The target is an aminoglycoside phosphotransferase domain-containing protein from Anaerolineae.

Target sequence: MSSLGRLPAQERQRLIRPLLDWLAQAGQQVDCQWGGWRITRVGGGGSNLLYRVTNSAHDLAIKFTLRDARDRAGREYAALCVLQEAGLAVAPEPILLDRTSYAQPVVVQTWLDGKVSATPPTSDADWRKLVQHFA

Starting nanobody, numbered sequentially along the chain: QVQLVESGGGLVQPGGSLRLSCAASGITFGNKFMGWYRQAPGKQRELVARSLISGLTRYADSVKGRFTISRDNDKSTVYLQMNSLKPEDTAVYYCNIGGPEDYWDDDAGSWGQGTQVTVSS

Computed backbone of the complex, before any changes:
Amino acid sequence: MSSLGRLPAQERQRLIRPLLDWLAQAGQQVDCQWGGWRITRVGGGGSNLLYRVTNSAHDLAIKFTLRDARDRAGREYAALCVLQEAGLAVAPEPILLDRTSYAQPVVVQTWLDGKVSATPPTSDADWRKLVQHFA
Amino acid sequence: QVQLVESGGGLVQPGGSLRLSCAASGITFGNKFMGWYRQAPGKQRELVARSLISGLTRYADSVKGRFTISRDNDKSTVYLQMNSLKPEDTAVYYCNIGGPEDYWDDDAGSWGQGTQVTVSS
Repeated sequence: MSSLGRLPAQERQRLIRPLLDWLAQAGQQVDCQWGGWRITRVGGGGSNLLYRVTNSAHDLAIKFTLRDARDRAGREYAALCVLQEAGLAVAPEPILLDRTSYAQPVVVQTWLDGKVSATPPTSDADWRKLVQHFA
Repeated sequence: QVQLVESGGGLVQPGGSLRLSCAASGITFGNKFMGWYRQAPGKQRELVARSLISGLTRYADSVKGRFTISRDNDKSTVYLQMNSLKPEDTAVYYCNIGGPEDYWDDDAGSWGQGTQVTVSS
């Protein structure tokens, strides 16, 4: 099955950018369809928003996360990249990181049951301990 | 403005060693991915070695066991130690540093100008 991340950057942006733009504008609707995607707000509290977005070809998690000085979104996405590079298929696949275009940083990854929920097994601390060999 | 300055290339005999350096300015090494790529005449540029956050490293199969990537965060420098060099290692070697957002895009990030490595008897 083709990975969205492996698509050329322009094609990946063409598929995902309109969806992110719409989510950033439309706010926090619970269940809807837009642009060929079924969108479900799955979780998030406080300053975080988690959506599951699906169509016939893709099943994705889209996270709008807290912007802070420690770059939580960047650190989370980097951990996914390390796991992807290491060949560990048990983690969600990184698709896109955007720290600048929206009010909140955005991480897009594949949806993997039990891995993309609002629980923090994707926290930088948990994933860093799993994959760190040098610090 | 990120600037990368590579050094350490040159002419060596087969079996010899070289150490490439890439001095970076204008960048914090934090969660950056760093790598060395090479391009031989008539070939596409290929990944040689990559250093991710946490110190995870990956190598092309053709250099595994002979090349070692490392970084010195205090000096903002990434290195490539190349041992047991072979004629097929002849290429221009490029340093690349990028954020995690550049992970899938081999052409993205900041690039050095390259340093020539020639392995010939």

All structures and effects described here are a model's predictions and have not been verified by experiment.

The first step, R50E/L52E/R58P, gave a far poorer predicted binder with no reliable pose. In the binder's CDR2, Arg50 and Arg58 had formed salt bridges with target Glu85, while Leu52 lay against Val82 and Glu85. Removing the positive charges and placing glutamates near an acidic residue probably turned attraction into repulsion.

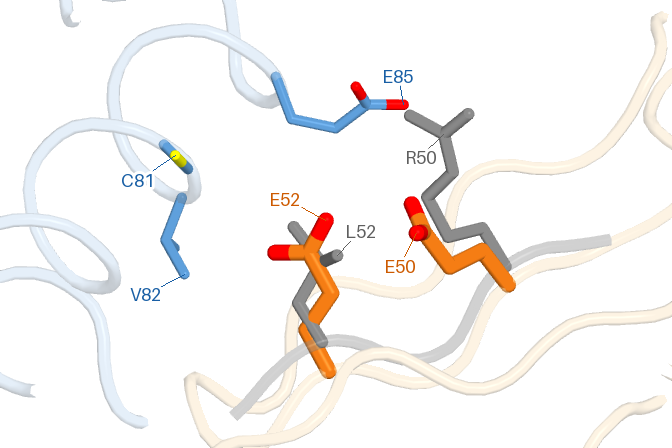
L52E and R50E are overlaid on the earlier pose near target Cys81, Val82 and Glu85, with old side chains gray, new ones orange and target residues blue. The close-ups each come from a single predicted structure, whose polar contacts are dashed; a bond that most other predictions lack is treated as absent in the text.

I53T/G55V/L56V, also in CDR2, raised predicted affinity and became the current lead. Ile53 had only grazed target Ala78 and Val82, and Gly55 had no stable partner. Now Thr53 rested on target Trp127, Val55 reached Arg128, and Val56 lay on Val82 where Leu56 had met Ala86. Binder Leu52 also gained target Cys81. Compact, branched side chains seemed to suit these helical surfaces, though no mutation was tested alone.

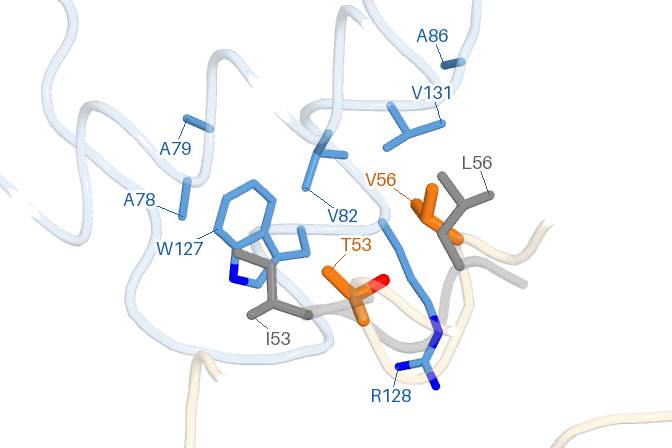
L56V and I53T are shown with target Val82, Ala86, Trp127 and Arg128.

R50Y/T53F/V55E ranked far lower than the current lead and could not be placed with confidence. Tyrosine gave up the charge that paired with target Glu85, phenylalanine may have crowded target Trp127, and glutamate replaced the valine that had rested on Arg128.

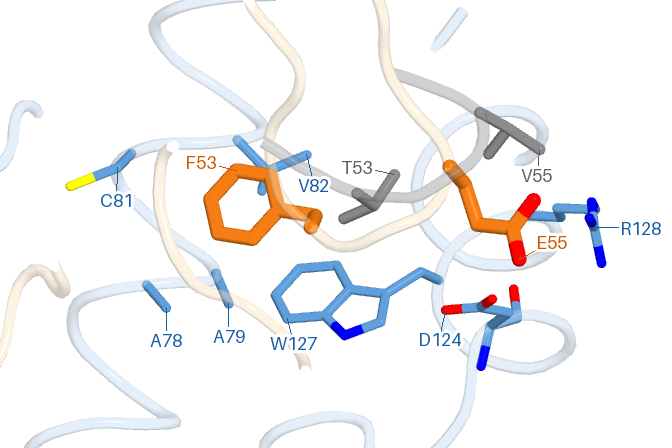
T53F and V55E are laid onto the earlier pose near target Val82, Asp124, Trp127 and Arg128.

A108G, in CDR3, was predicted to be beneficial and was carried forward. Neither alanine nor glycine held a contact with the target, but binder Thr53 gained target Val82 and binder Val56 gained Glu85. The effect was presumably indirect, perhaps through greater backbone freedom in the loop.

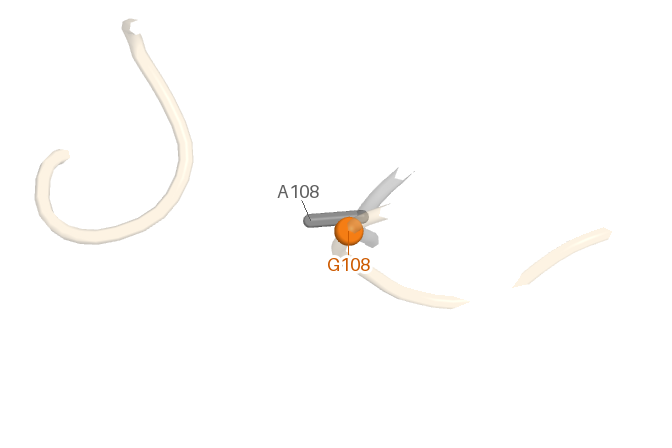
A108G is shown with no target residue near enough to draw.

The CDR1 mutation F29L was predicted to be neutral and was not kept. Neither side chain engaged the target steadily, consistent with a position outside the interface.

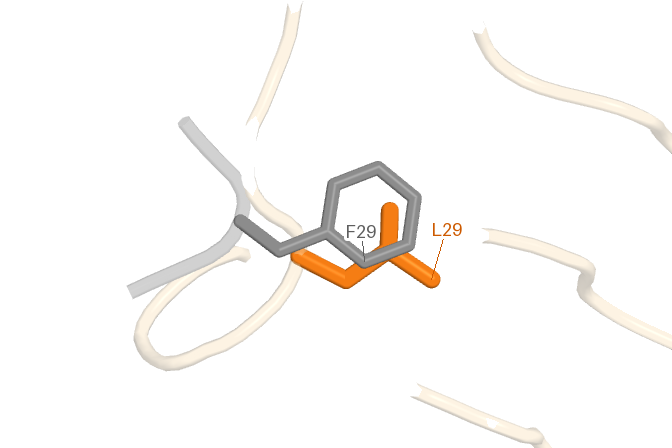
F29L is shown without any target residue in range.

With E101M/Y103I/D105T in CDR3, predicted affinity was far lower and the pose became uncertain. Binder Glu101 had paired with target Arg99 and leaned on Leu97, and binder Asp105 had paired with Arg12. Binder Tyr103 had lain against target Cys81, Gln84 and Glu85, hydrogen bonding to the last. The replacements could make neither the salt bridges nor the tyrosine's hydrogen bonds.

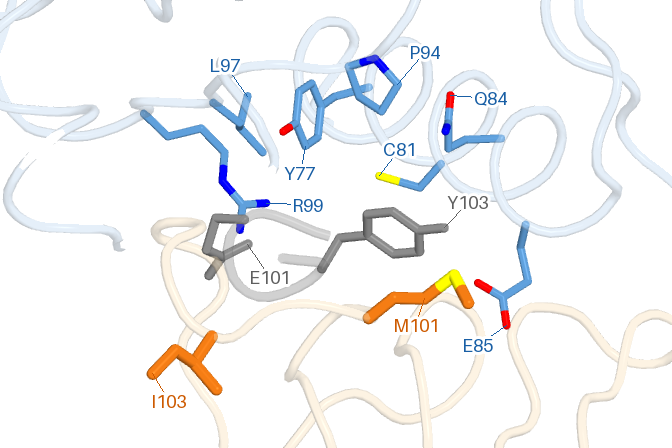
Y103I and E101M are overlaid on the earlier pose near target Cys81, Glu85, Leu97 and Arg99.

E101F alone was predicted to destabilize the complex greatly, again leaving no dependable pose. A phenyl ring could in principle cover target Leu97, but it cannot form a salt bridge with Arg99, which suggested that the charge mattered here.

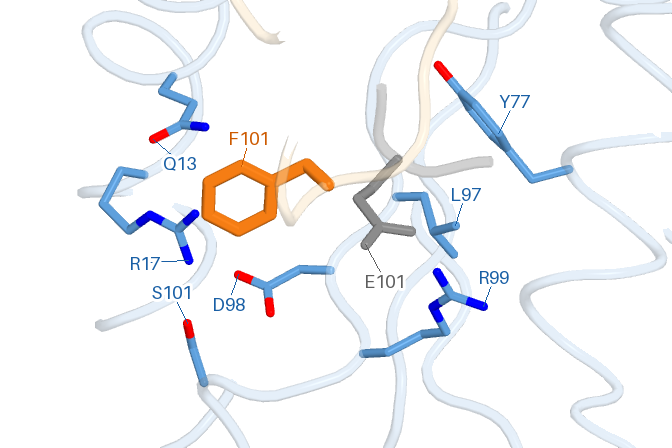
E101F is shown with target Tyr77, Leu97 and Arg99.

The next step, F33Y in CDR1, ranked much lower. Phe33 had sat against target Ala78 and Cys81. Tyrosine kept Cys81 and traded the packing on Ala78 for a hydrogen bond to its backbone. That bond may not have repaid the cost of fitting a hydroxyl into a nonpolar patch.

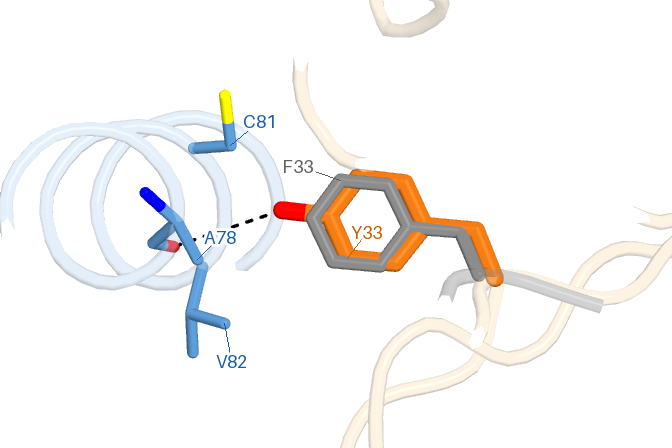
F33Y is shown with target Ala78, Cys81 and Val82.

F29L/T53I/W104F was a much poorer predicted binder. Leu29 stayed clear of the target, and Ile53 touched target Trp127 as well as Val82. In CDR3, Trp104 had covered target Gly5, Arg6, Gln84, Glu93 and Pro94, with a hydrogen bond to the Pro94 backbone. Phe104 lacked that bond and settled against Arg12, Pro94 and Ile95, while binder Tyr103 lost target Gln84.

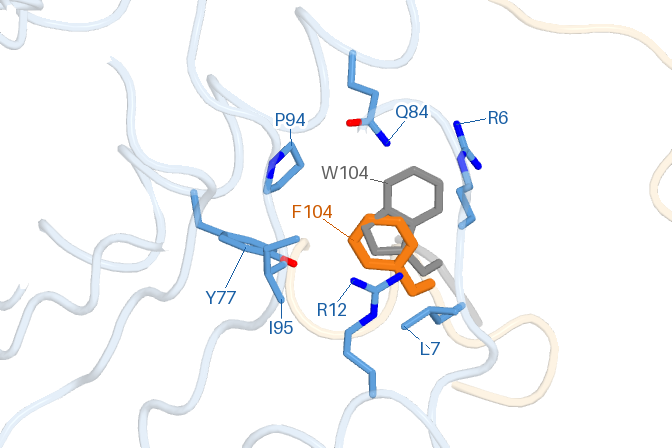
W104F is shown with target Arg12, Gln84, Pro94 and Ile95.

Predicted affinity also fell sharply with T53I/V55G/W104F, for which no trustworthy pose emerged. Besides removing the indole at binder position 104, this enlarged the residue on target Val82 and deleted a side chain that by then only brushed target Asp124.

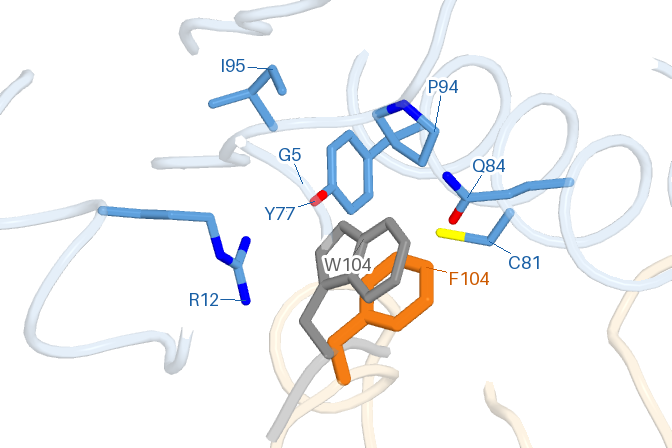
W104F is shown with target Gly5, Arg12, Gln84 and Pro94.

W104F by itself was predicted to be strongly deleterious, so it could have accounted for both preceding results. The ring touched target Gly5, Arg12, Gln84 and Pro94 but offered no donor for the Pro94 backbone. Binder Asp105 gained target Ala9, while binder Tyr103 again lost Gln84.

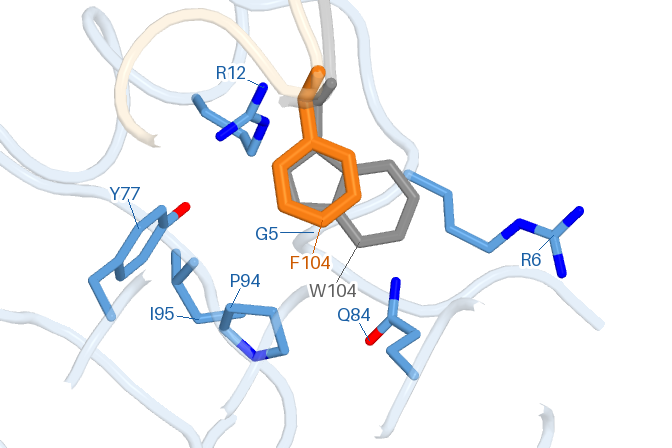
W104F is shown with target Gly5, Arg6, Arg12, Gln84 and Pro94.

R50M ranked far lower, and its placement on the target was uncertain. Methionine retains much of arginine's length without the charge, so the likely cause was the missing salt bridge to target Glu85.

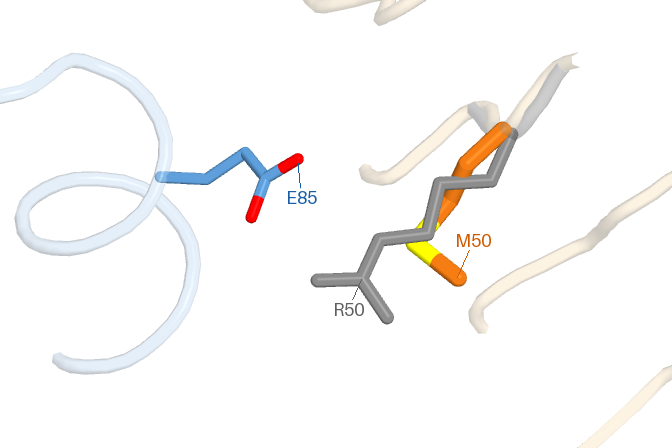
R50M is laid onto the earlier pose beside target Glu85.

Y103E was predicted to destabilize the complex severely. The pose shifted, and the contacts of Tyr103 with target Cys81, Gln84 and Glu85 gave way to a backbone hydrogen bond from the new residue to target Gln13. Binder Glu101 also lost target Leu97. Losing the ring and bringing a negative charge toward Glu85 probably both contributed.

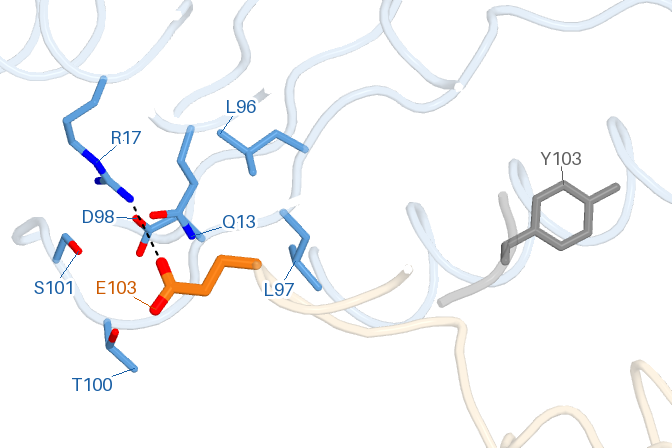
Y103E is shown with target Gln13, Arg17 and Leu97, with the old binder laid onto the new pose.

F29L/V55S/W104F gave a far poorer predicted binder. Leu29 and Ser55 made no lasting target contact, and Phe104 sat as it had in the single mutant, without the hydrogen bond to target Pro94. The accompanying mutations did not rescue it.

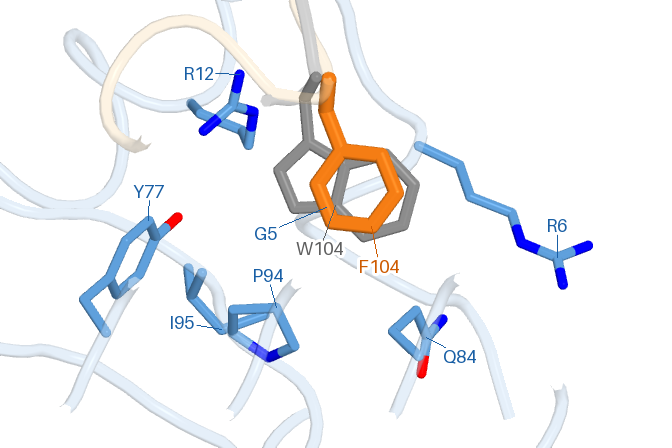
W104F is shown among target Gly5, Arg12, Gln84 and Pro94.

N31D/G98K/W104L was predicted to stabilize the complex and became the current lead. Asn31 in CDR1 had only skimmed the target, and neither Asp31 nor Lys98 in CDR3 made a steady contact. Leu104 lay against target Gly5, Arg12 and Ile95. Binder Val55, Val56 and Asp105 gained target Trp127, Ala86 and Ala9 respectively, while binder Tyr103 stopped packing against Gln84 and Glu85 but still hydrogen bonded to Glu85.

Since leucine also lacks the indole's donor, the bond to target Pro94 was evidently dispensable in this combination. A flexible aliphatic side chain may fit where a phenyl ring did not, but the gain could not be assigned to any one mutation.

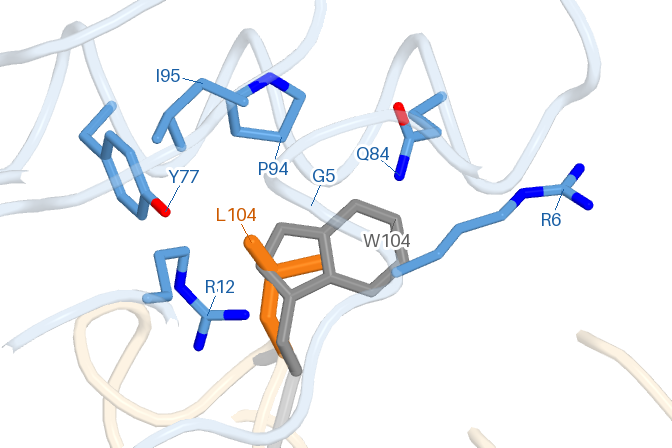
W104L is shown with target Gly5, Arg12, Pro94 and Ile95.

Predicted affinity dropped steeply with L52F/S54P/L104D. Phe52 kept target Glu85 but lost the contacts of Leu52 with Cys81 and Val82. Pro54 touched target Asp124 without the serine's hydrogen bond, and Asp104 exchanged the leucine's packing for a salt bridge with target Arg12. Binder Asp31 paired with target Arg99 but approached the like-charged Asp71, and binder Arg50 lost its bridge to Glu85. The new ion pairs apparently could not offset these losses.

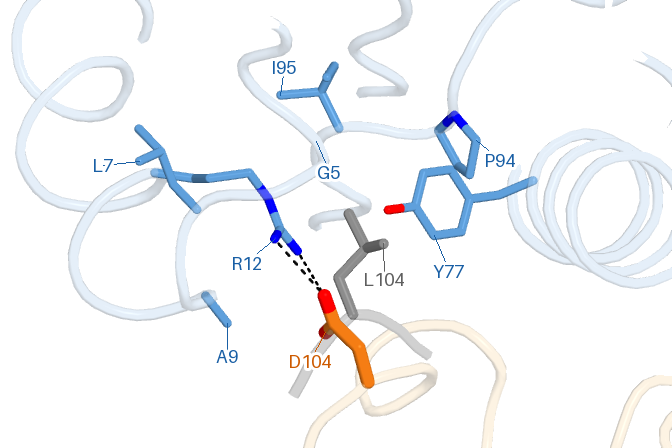
L104D is shown with target Gly5, Arg12 and Ile95.

R50H/P100V/Y103V was predicted to be highly deleterious. Val100 reached target Tyr77 and Leu97 in addition to Ala78, which Pro100 had touched. However, His50 hardly reached target Glu85, and Val103 retained Cys81 while losing Pro94 and the hydrogen bond to Glu85. The weaker hold on Glu85 probably outweighed the added packing.

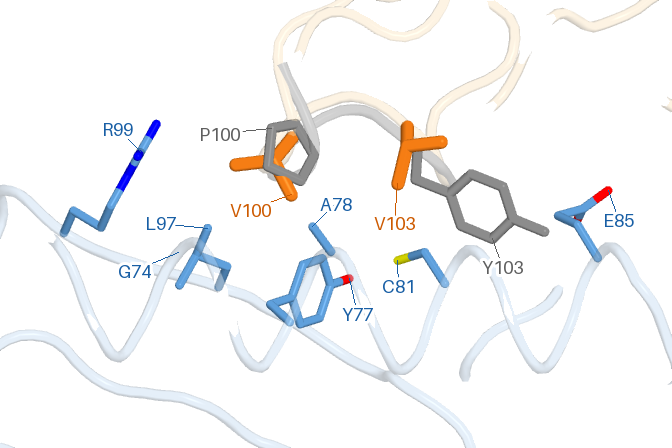
P100V and Y103V are shown with target Tyr77, Ala78, Cys81, Glu85 and Leu97.

L52Y/R58N/Y103H ranked much lower and yielded no credible pose. All the replaced residues had touched target Glu85. Tyrosine may have been too bulky for the leucine's place on target Cys81 and Val82, while asparagine and histidine are shorter than the side chains they replaced.

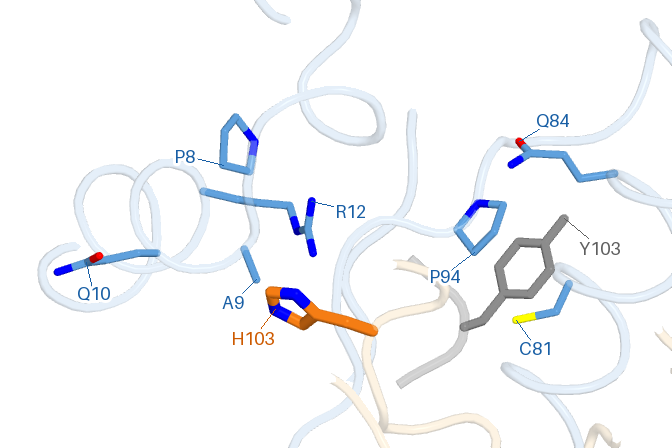
Y103H is overlaid on the earlier pose near target Cys81, Gln84 and Pro94.

The best design overall carried I53T/G55V/L56V, A108G and N31D/G98K/W104L. It ranked far higher than the starting nanobody, and its interface was predicted with confidence.

Final sequence: QVQLVESGGGLVQPGGSLRLSCAASGITFGDKFMGWYRQAPGKQRELVARSLTSVVTRYADSVKGRFTISRDNDKSTVYLQMNSLKPEDTAVYYCNIKGPEDYLDDDGGSWGQGTQVTVSS

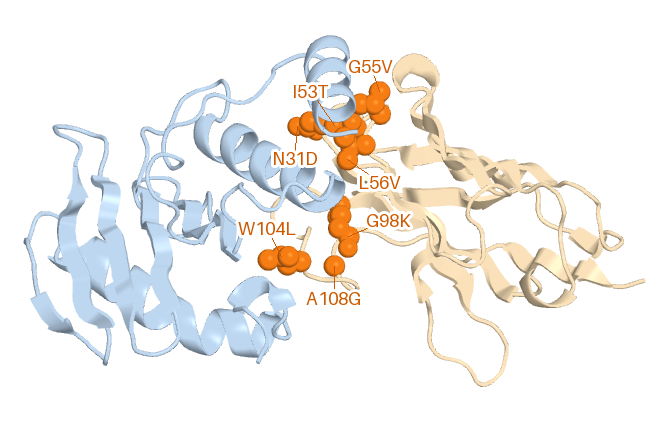
The final complex is shown with the target pale blue, the binder pale orange and side chains that differ from the start as orange spheres.

The predictions favor a binder anchored on the target helix that carries Ala78, Cys81, Val82 and Glu85. Target Glu85 is best met by a positive charge from binder Arg50 and a hydrogen bond from Tyr103, with Arg58 alongside. The adjoining nonpolar surface suits binder Phe33 and Leu52, and binder Glu101 supplies the negative charge for target Arg99.

Around that core, the predictions favor compact residues at binder positions 53, 55 and 56 against target Val82, Ala86, Trp127 and Arg128, with Ser54 hydrogen bonding to Asp124. They also favor glycine at binder position 108 and, at least together with Asp31 and Lys98, leucine at 104 against target Gly5, Arg12 and Ile95. They argue against removing the charge at binder position 50 or 101, placing acids near target Glu85, adding a hydroxyl to binder Phe33, replacing Tyr103, or using phenylalanine at 104.